# Interface chemistry of a minibinder for ribosomal protein bS6

The target is the small ribosomal subunit protein bS6 from Clostridia.

Target sequence: MRAYECLYLVRPDIEDEAYTALVEKFNGVITSGGGEIESVDEWGKRRLAYEVRDYRDGKYILVQFSSNHEVSHEMERLMRISDDVLRFMVTRREEEK

Starting binder sequence: MLEEILEELEEIFDEFKETKDPAKFMDDIEELAKKYGIKMSRSGGDIMITMTKSGGRKKEYVLPDLDDENPDYELFFIAVLRFIKDFYDQ

The predicted pose of the binder on its target:
Amino acid sequence: MRAYECLYLVRPDIEDEAYTALVEKFNGVITSGGGEIESVDEWGKRRLAYEVRDYRDGKYILVQFSSNHEVSHEMERLMRISDDVLRFMVTRREEEK
Amino acid sequence: MLEEILEELEEIFDEFKETKDPAKFMDDIEELAKKYGIKMSRSGGDIMITMTKSGGRKKEYVLPDLDDENPDYELFFIAVLRFIKDFYDQ
């Protein structure tokens, strides 16, 4: 089990129900894969520093979780093919020595 | 110290928004890290950031490198900001 953070950006014009389903889907990938969610922090709609796919705003979600590598890869795979996810970044925290 | 590092990092990103030069952006971040004793290295498509606390304990972060088809420099900048703040947030 390793500690991960995923910061992802959702298109701002997503419908509320679709937004909720999307966030729950990604959280479910973590938990169903045997991972543990430490926090889900929804930053809300924010102005982007530069346009992404012609959007000037986006909704940021930060998920801190622990999982095996396969779960993190599945997260990346699903986010990469999602029409609603504009950008994402998964980072790994190493254990302190 | 934290305020100084954050101000310089923000200046680097502001410059990048104008220049659109990824190599300079990364070079400037590496120089900033060196100035404040933050170790950065690249290996196998990842970037490792190592920060050392008083007493020699190390905290390491692994981020994806920005050489992809669709690099997100703003997310990278935010991730670096967060790690630096987390390190100093004792």

All structures and outcomes here come from prediction, with no binding measured.

## The central helix contact and the pairing strand

The first design swaps Leu75 to Phe in the binder's third helix and is predicted to push binding downward. Leucine nestles among the target's Leu7, Tyr60, Arg87, Phe88 and Met89, whereas the variant cannot be placed reliably. A rigid ring is probably too bulky for this largely hydrophobic pocket.

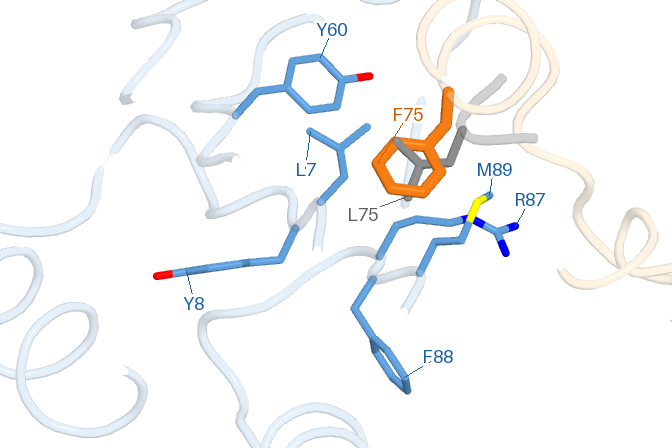
Leu75 to Phe, with the old side chain gray, the new one orange and target residues, including Leu7, Tyr60 and Phe88, blue. These views use one predicted model apiece and draw its polar contacts as dashes; the description keeps to bonds found in a majority of the models.

If tested, Pro64 to Arg in the binder's third strand should come out behind the baseline, which is still the starting sequence. Proline rests against the target's Met89, and with arginine no dependable complex emerges. A long, charged side chain may be a poor substitute for that compact nonpolar contact.

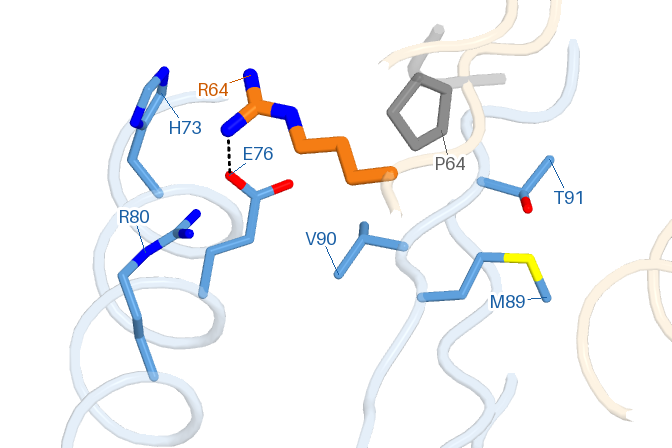
Pro64 to Arg, with target Glu76, Arg80 and Met89.

Arg57 to Glu, on the same strand, is modelled as weaker than the baseline. Arginine only grazes the target's Glu96, yet the swap leaves the binding mode uncertain. Repulsion from the acidic run of target Glu94 to Glu96 is a plausible cause.

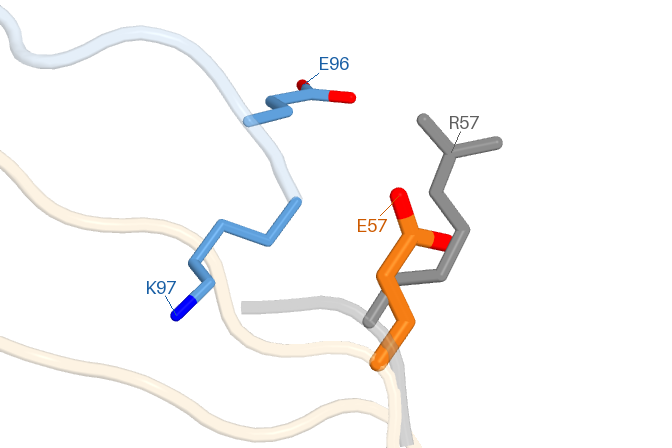
Arg57 to Glu, overlaid on the earlier pose, with target Glu96 and Lys97.

Applied to this strand, Val62 to Met is predicted to be detrimental. Valine lies against the target's Arg92, and their backbones share a hydrogen bond. The variant finds no convincing position, perhaps because methionine supports a strand less well than β-branched valine.

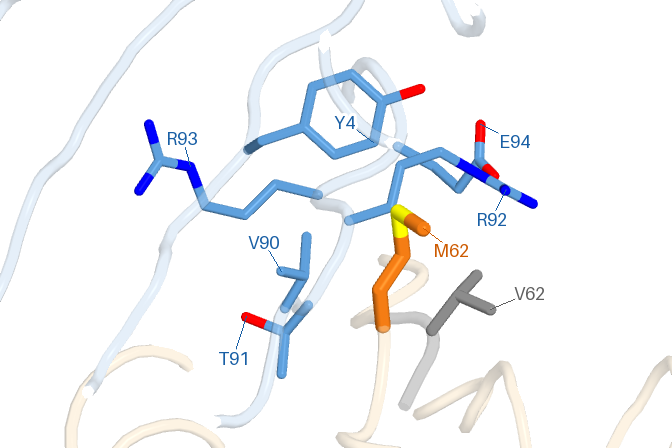
Val62 to Met, overlaid on the earlier pose, with target Tyr4 and Val90 to Glu94.

Built from the unchanged baseline, the Ala79 to Met variant is predicted to be by far the stronger binder. From the third helix, alanine scarcely reaches the target's Met89 and Thr91. Methionine presses against both, as well as target Glu5 and Leu7, apparently filling vacant space. Binder Lys58 also gains a backbone hydrogen bond to target Glu96. This design becomes the baseline.

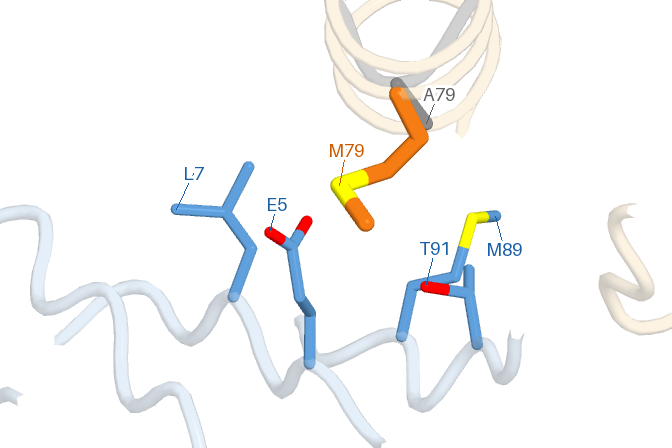
Ala79 to Met, with target Glu5, Leu7, Met89 and Thr91.

## The strand and its adjoining loop

For Glu60 to Leu in the third strand, the computed change in binding is a large decrease. Glutamate pairs its backbone with the target's Glu94 despite their like charges. Leucine removes that repulsion, but no trustworthy arrangement results, and the contacts do not explain why.

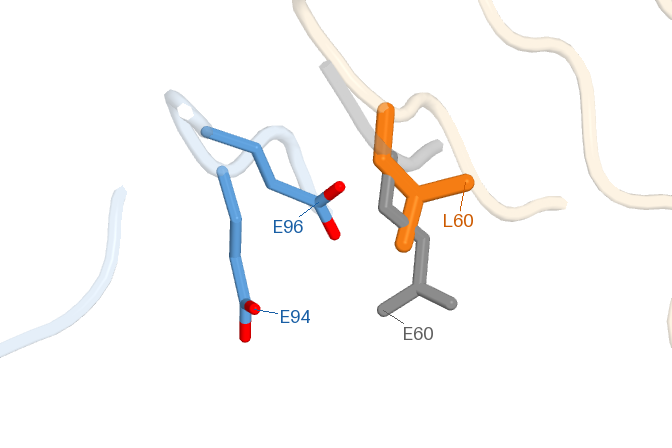
Glu60 to Leu, with target Glu94 and Glu96.

Swapping the binder's Pro64 to Asn is expected to lower binding. Asparagine exchanges the contact with target Met89 for a hydrogen bond to target Glu76, while binder Met79 loses touch with target Glu5. Taken with the arginine result, this suggests that proline's nonpolar ring or backbone restraint matters more than a polar partner.

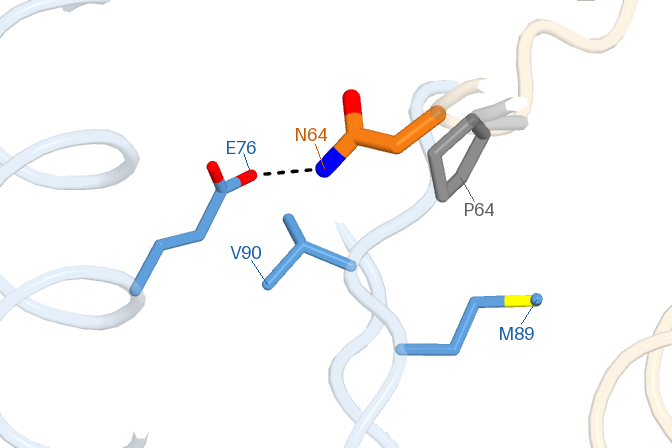
Pro64 to Asn, with target Glu76, Met89 and Val90.

In a test, Lys58 to Phe would be expected to fall far behind the baseline. This strand lysine bonds through its backbone to the target's Glu96, and the variant has no well-defined docking position. An aromatic group probably suits the target's charged tail poorly.

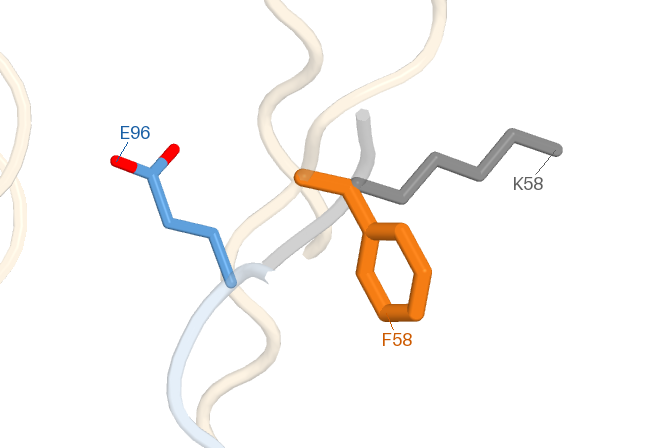
Lys58 to Phe, with target Glu96.

Against the baseline, Asp72 to Pro, in the loop before the third helix, is predicted to be stronger. Proline gives up a salt bridge to the target's Arg87 but still leans on it. Binder Phe13 and Glu60 gain contacts with target Tyr50 and Glu94 respectively, and binder Lys59 trades proximity to target Arg93 for a salt bridge with Glu95. Meanwhile, binder Met79 parts from target Met89, and binder Phe83 from target Thr91. A stiffer loop may seat the binder more favorably overall. The swap joins Met79 in the baseline.

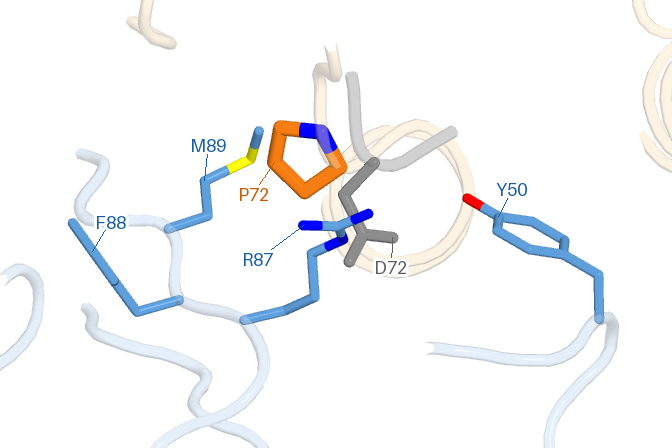
Asp72 to Pro, with target Tyr50 and Arg87 to Met89.

The Leu63 to Ser variant, made in the third strand of this baseline, is modelled as much the weaker binder. Serine still touches the target's Thr91, but binder Tyr61 loses its hydrogen bonds to target Glu5 and Thr91, and binder Phe13 leaves target Tyr50. Leucine's hydrophobic bulk seems to support the surrounding interface.

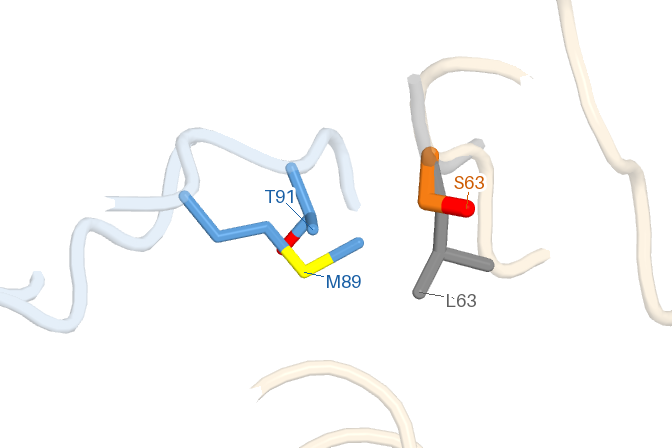
Leu63 to Ser, with target Met89 and Thr91.

For Glu60 to Leu, now with Pro72 present, the computed change is essentially none. Leucine lies against the target's Thr91 in place of glutamate's pairing with Glu94. Binder Arg57 takes over the backbone bond to target Glu96 from Lys58 and adds a salt bridge there, while Lys58 takes over the bridge to target Glu95. The strand appears to shift register, which may compensate on this baseline for a swap that was costly before.

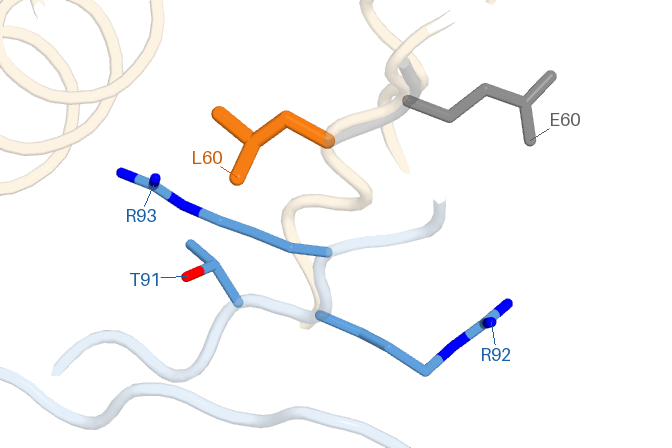
Glu60 to Leu, with the old binder overlaid on the new pose beside target Thr91 to Arg93.

For Tyr61 to Asn, on the same strand, the prediction is a decrease. Tyrosine hydrogen bonds to the target's Glu5 and Thr91 and lies along Thr91 to Arg93, a stretch that asparagine hardly reaches. Other losses include the salt bridge from binder Lys59 to target Glu95 and the backbone hydrogen bond from binder Glu74 to target Tyr50.

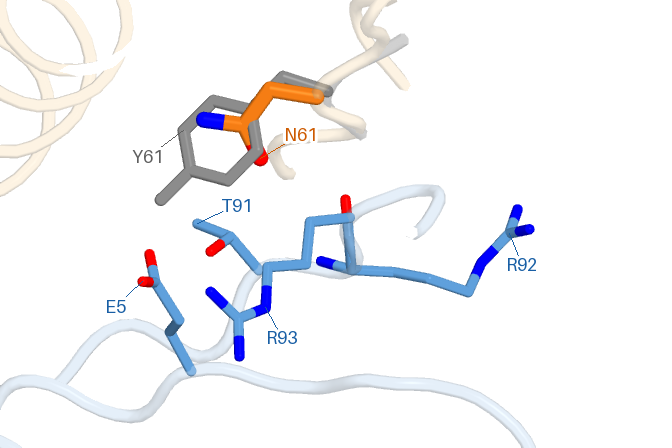
Tyr61 to Asn, with target Glu5 and Thr91 to Arg93.

Tyr61 to Gln leaves predicted binding basically where it is. Glutamine also forfeits tyrosine's hydrogen bonds and close packing, so these appear dispensable. However, the binder's Lys59 and Glu74 keep their bonds, and its Phe83 gains contact with target Arg93, which may explain the difference from asparagine. The baseline retains tyrosine.

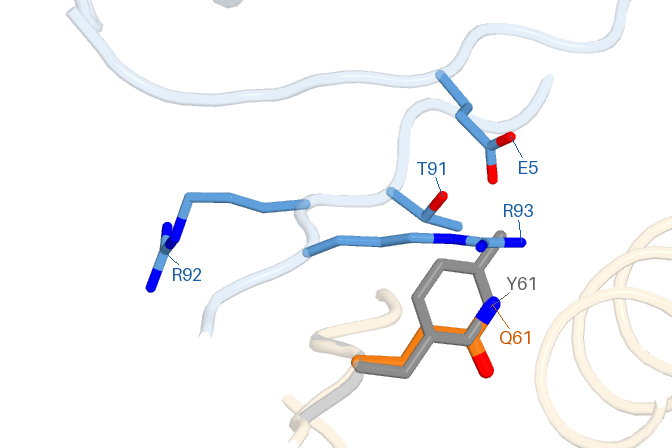
Tyr61 to Gln, with target Glu5 and Thr91 to Arg93.

## The start of the third helix and the second strand

If tested alongside Met79 and Pro72, Leu75 to Phe is expected to trail the baseline by a wide margin. Leucine occupies the same target pocket as before, and phenylalanine again leaves the complex unresolved, reinforcing the inference that space there is limited.

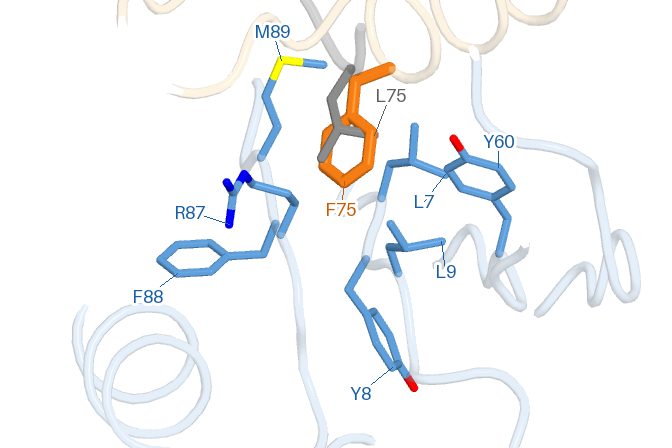
Leu75 to Phe, with target Leu7, Tyr60 and Arg87 to Met89.

Compared with the baseline, the neighboring swap Glu74 to Asp is predicted to be far weaker. Glutamate contacts the target's Ala49 and Tyr50 and hydrogen bonds to the Ala49 backbone. The shorter aspartate keeps Tyr50 and gains a salt bridge to target Arg87, but loses Ala49 and a hydrogen bond to target Tyr60. The binder's strand also sheds contacts with target Glu95 and Glu96. With charge unchanged, reach is the likely difference.

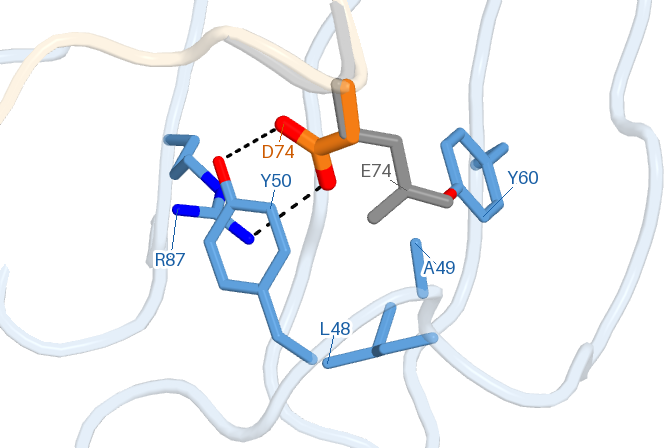
Glu74 to Asp, with target Ala49, Tyr50, Tyr60 and Arg87.

Applied to the binder's second strand, Asp46 to Glu is predicted to be beneficial. Aspartate merely brushes the target's Arg92, whereas glutamate forms a salt bridge with it, presumably because the extra methylene closes the distance. The swap is kept.

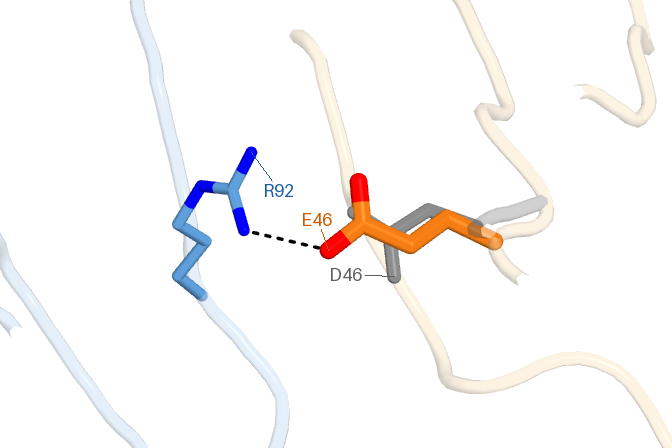
Asp46 to Glu, with target Arg92.

## The interface as a whole

The best design combines Ala79 to Met, Asp72 to Pro and Asp46 to Glu. Its interface is confidently modelled, and it is predicted to bind far better than the starting binder.

Final binder sequence: MLEEILEELEEIFDEFKETKDPAKFMDDIEELAKKYGIKMSRSGGEIMITMTKSGGRKKEYVLPDLDDENPPYELFFIMVLRFIKDFYDQ

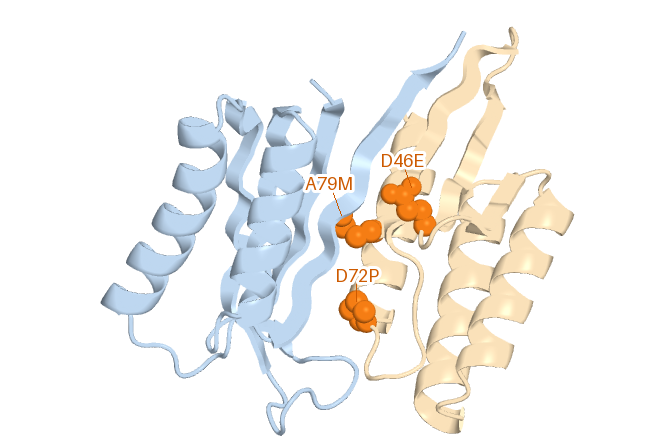
The final complex, with the target pale blue, the binder pale orange and the changed side chains as orange spheres.

The predictions favor a binder whose helix fills the face of the target's sheet around Leu7, using leucine at position 75 and a long, flexible hydrophobic residue such as methionine at 79. They also favor proline at binder position 72, and glutamates at 74 and 46 that reach the target's Ala49 backbone and Arg92 respectively.

Alongside the helix, they favor a strand that pairs with target Arg92, Glu94 and Glu96, carrying basic residues at 57 and 58 and nonpolar Val62, Leu63 and Pro64. Binder position 61 accepts glutamine but fares worse with asparagine, and tolerance of leucine at 60 depends on the background. The binder changes to avoid, by these predictions, are phenylalanine at 75, shorter side chains at 63 or 74, methionine at 62, polar replacements at 64 and loss of positive charge beside the target's acidic tail.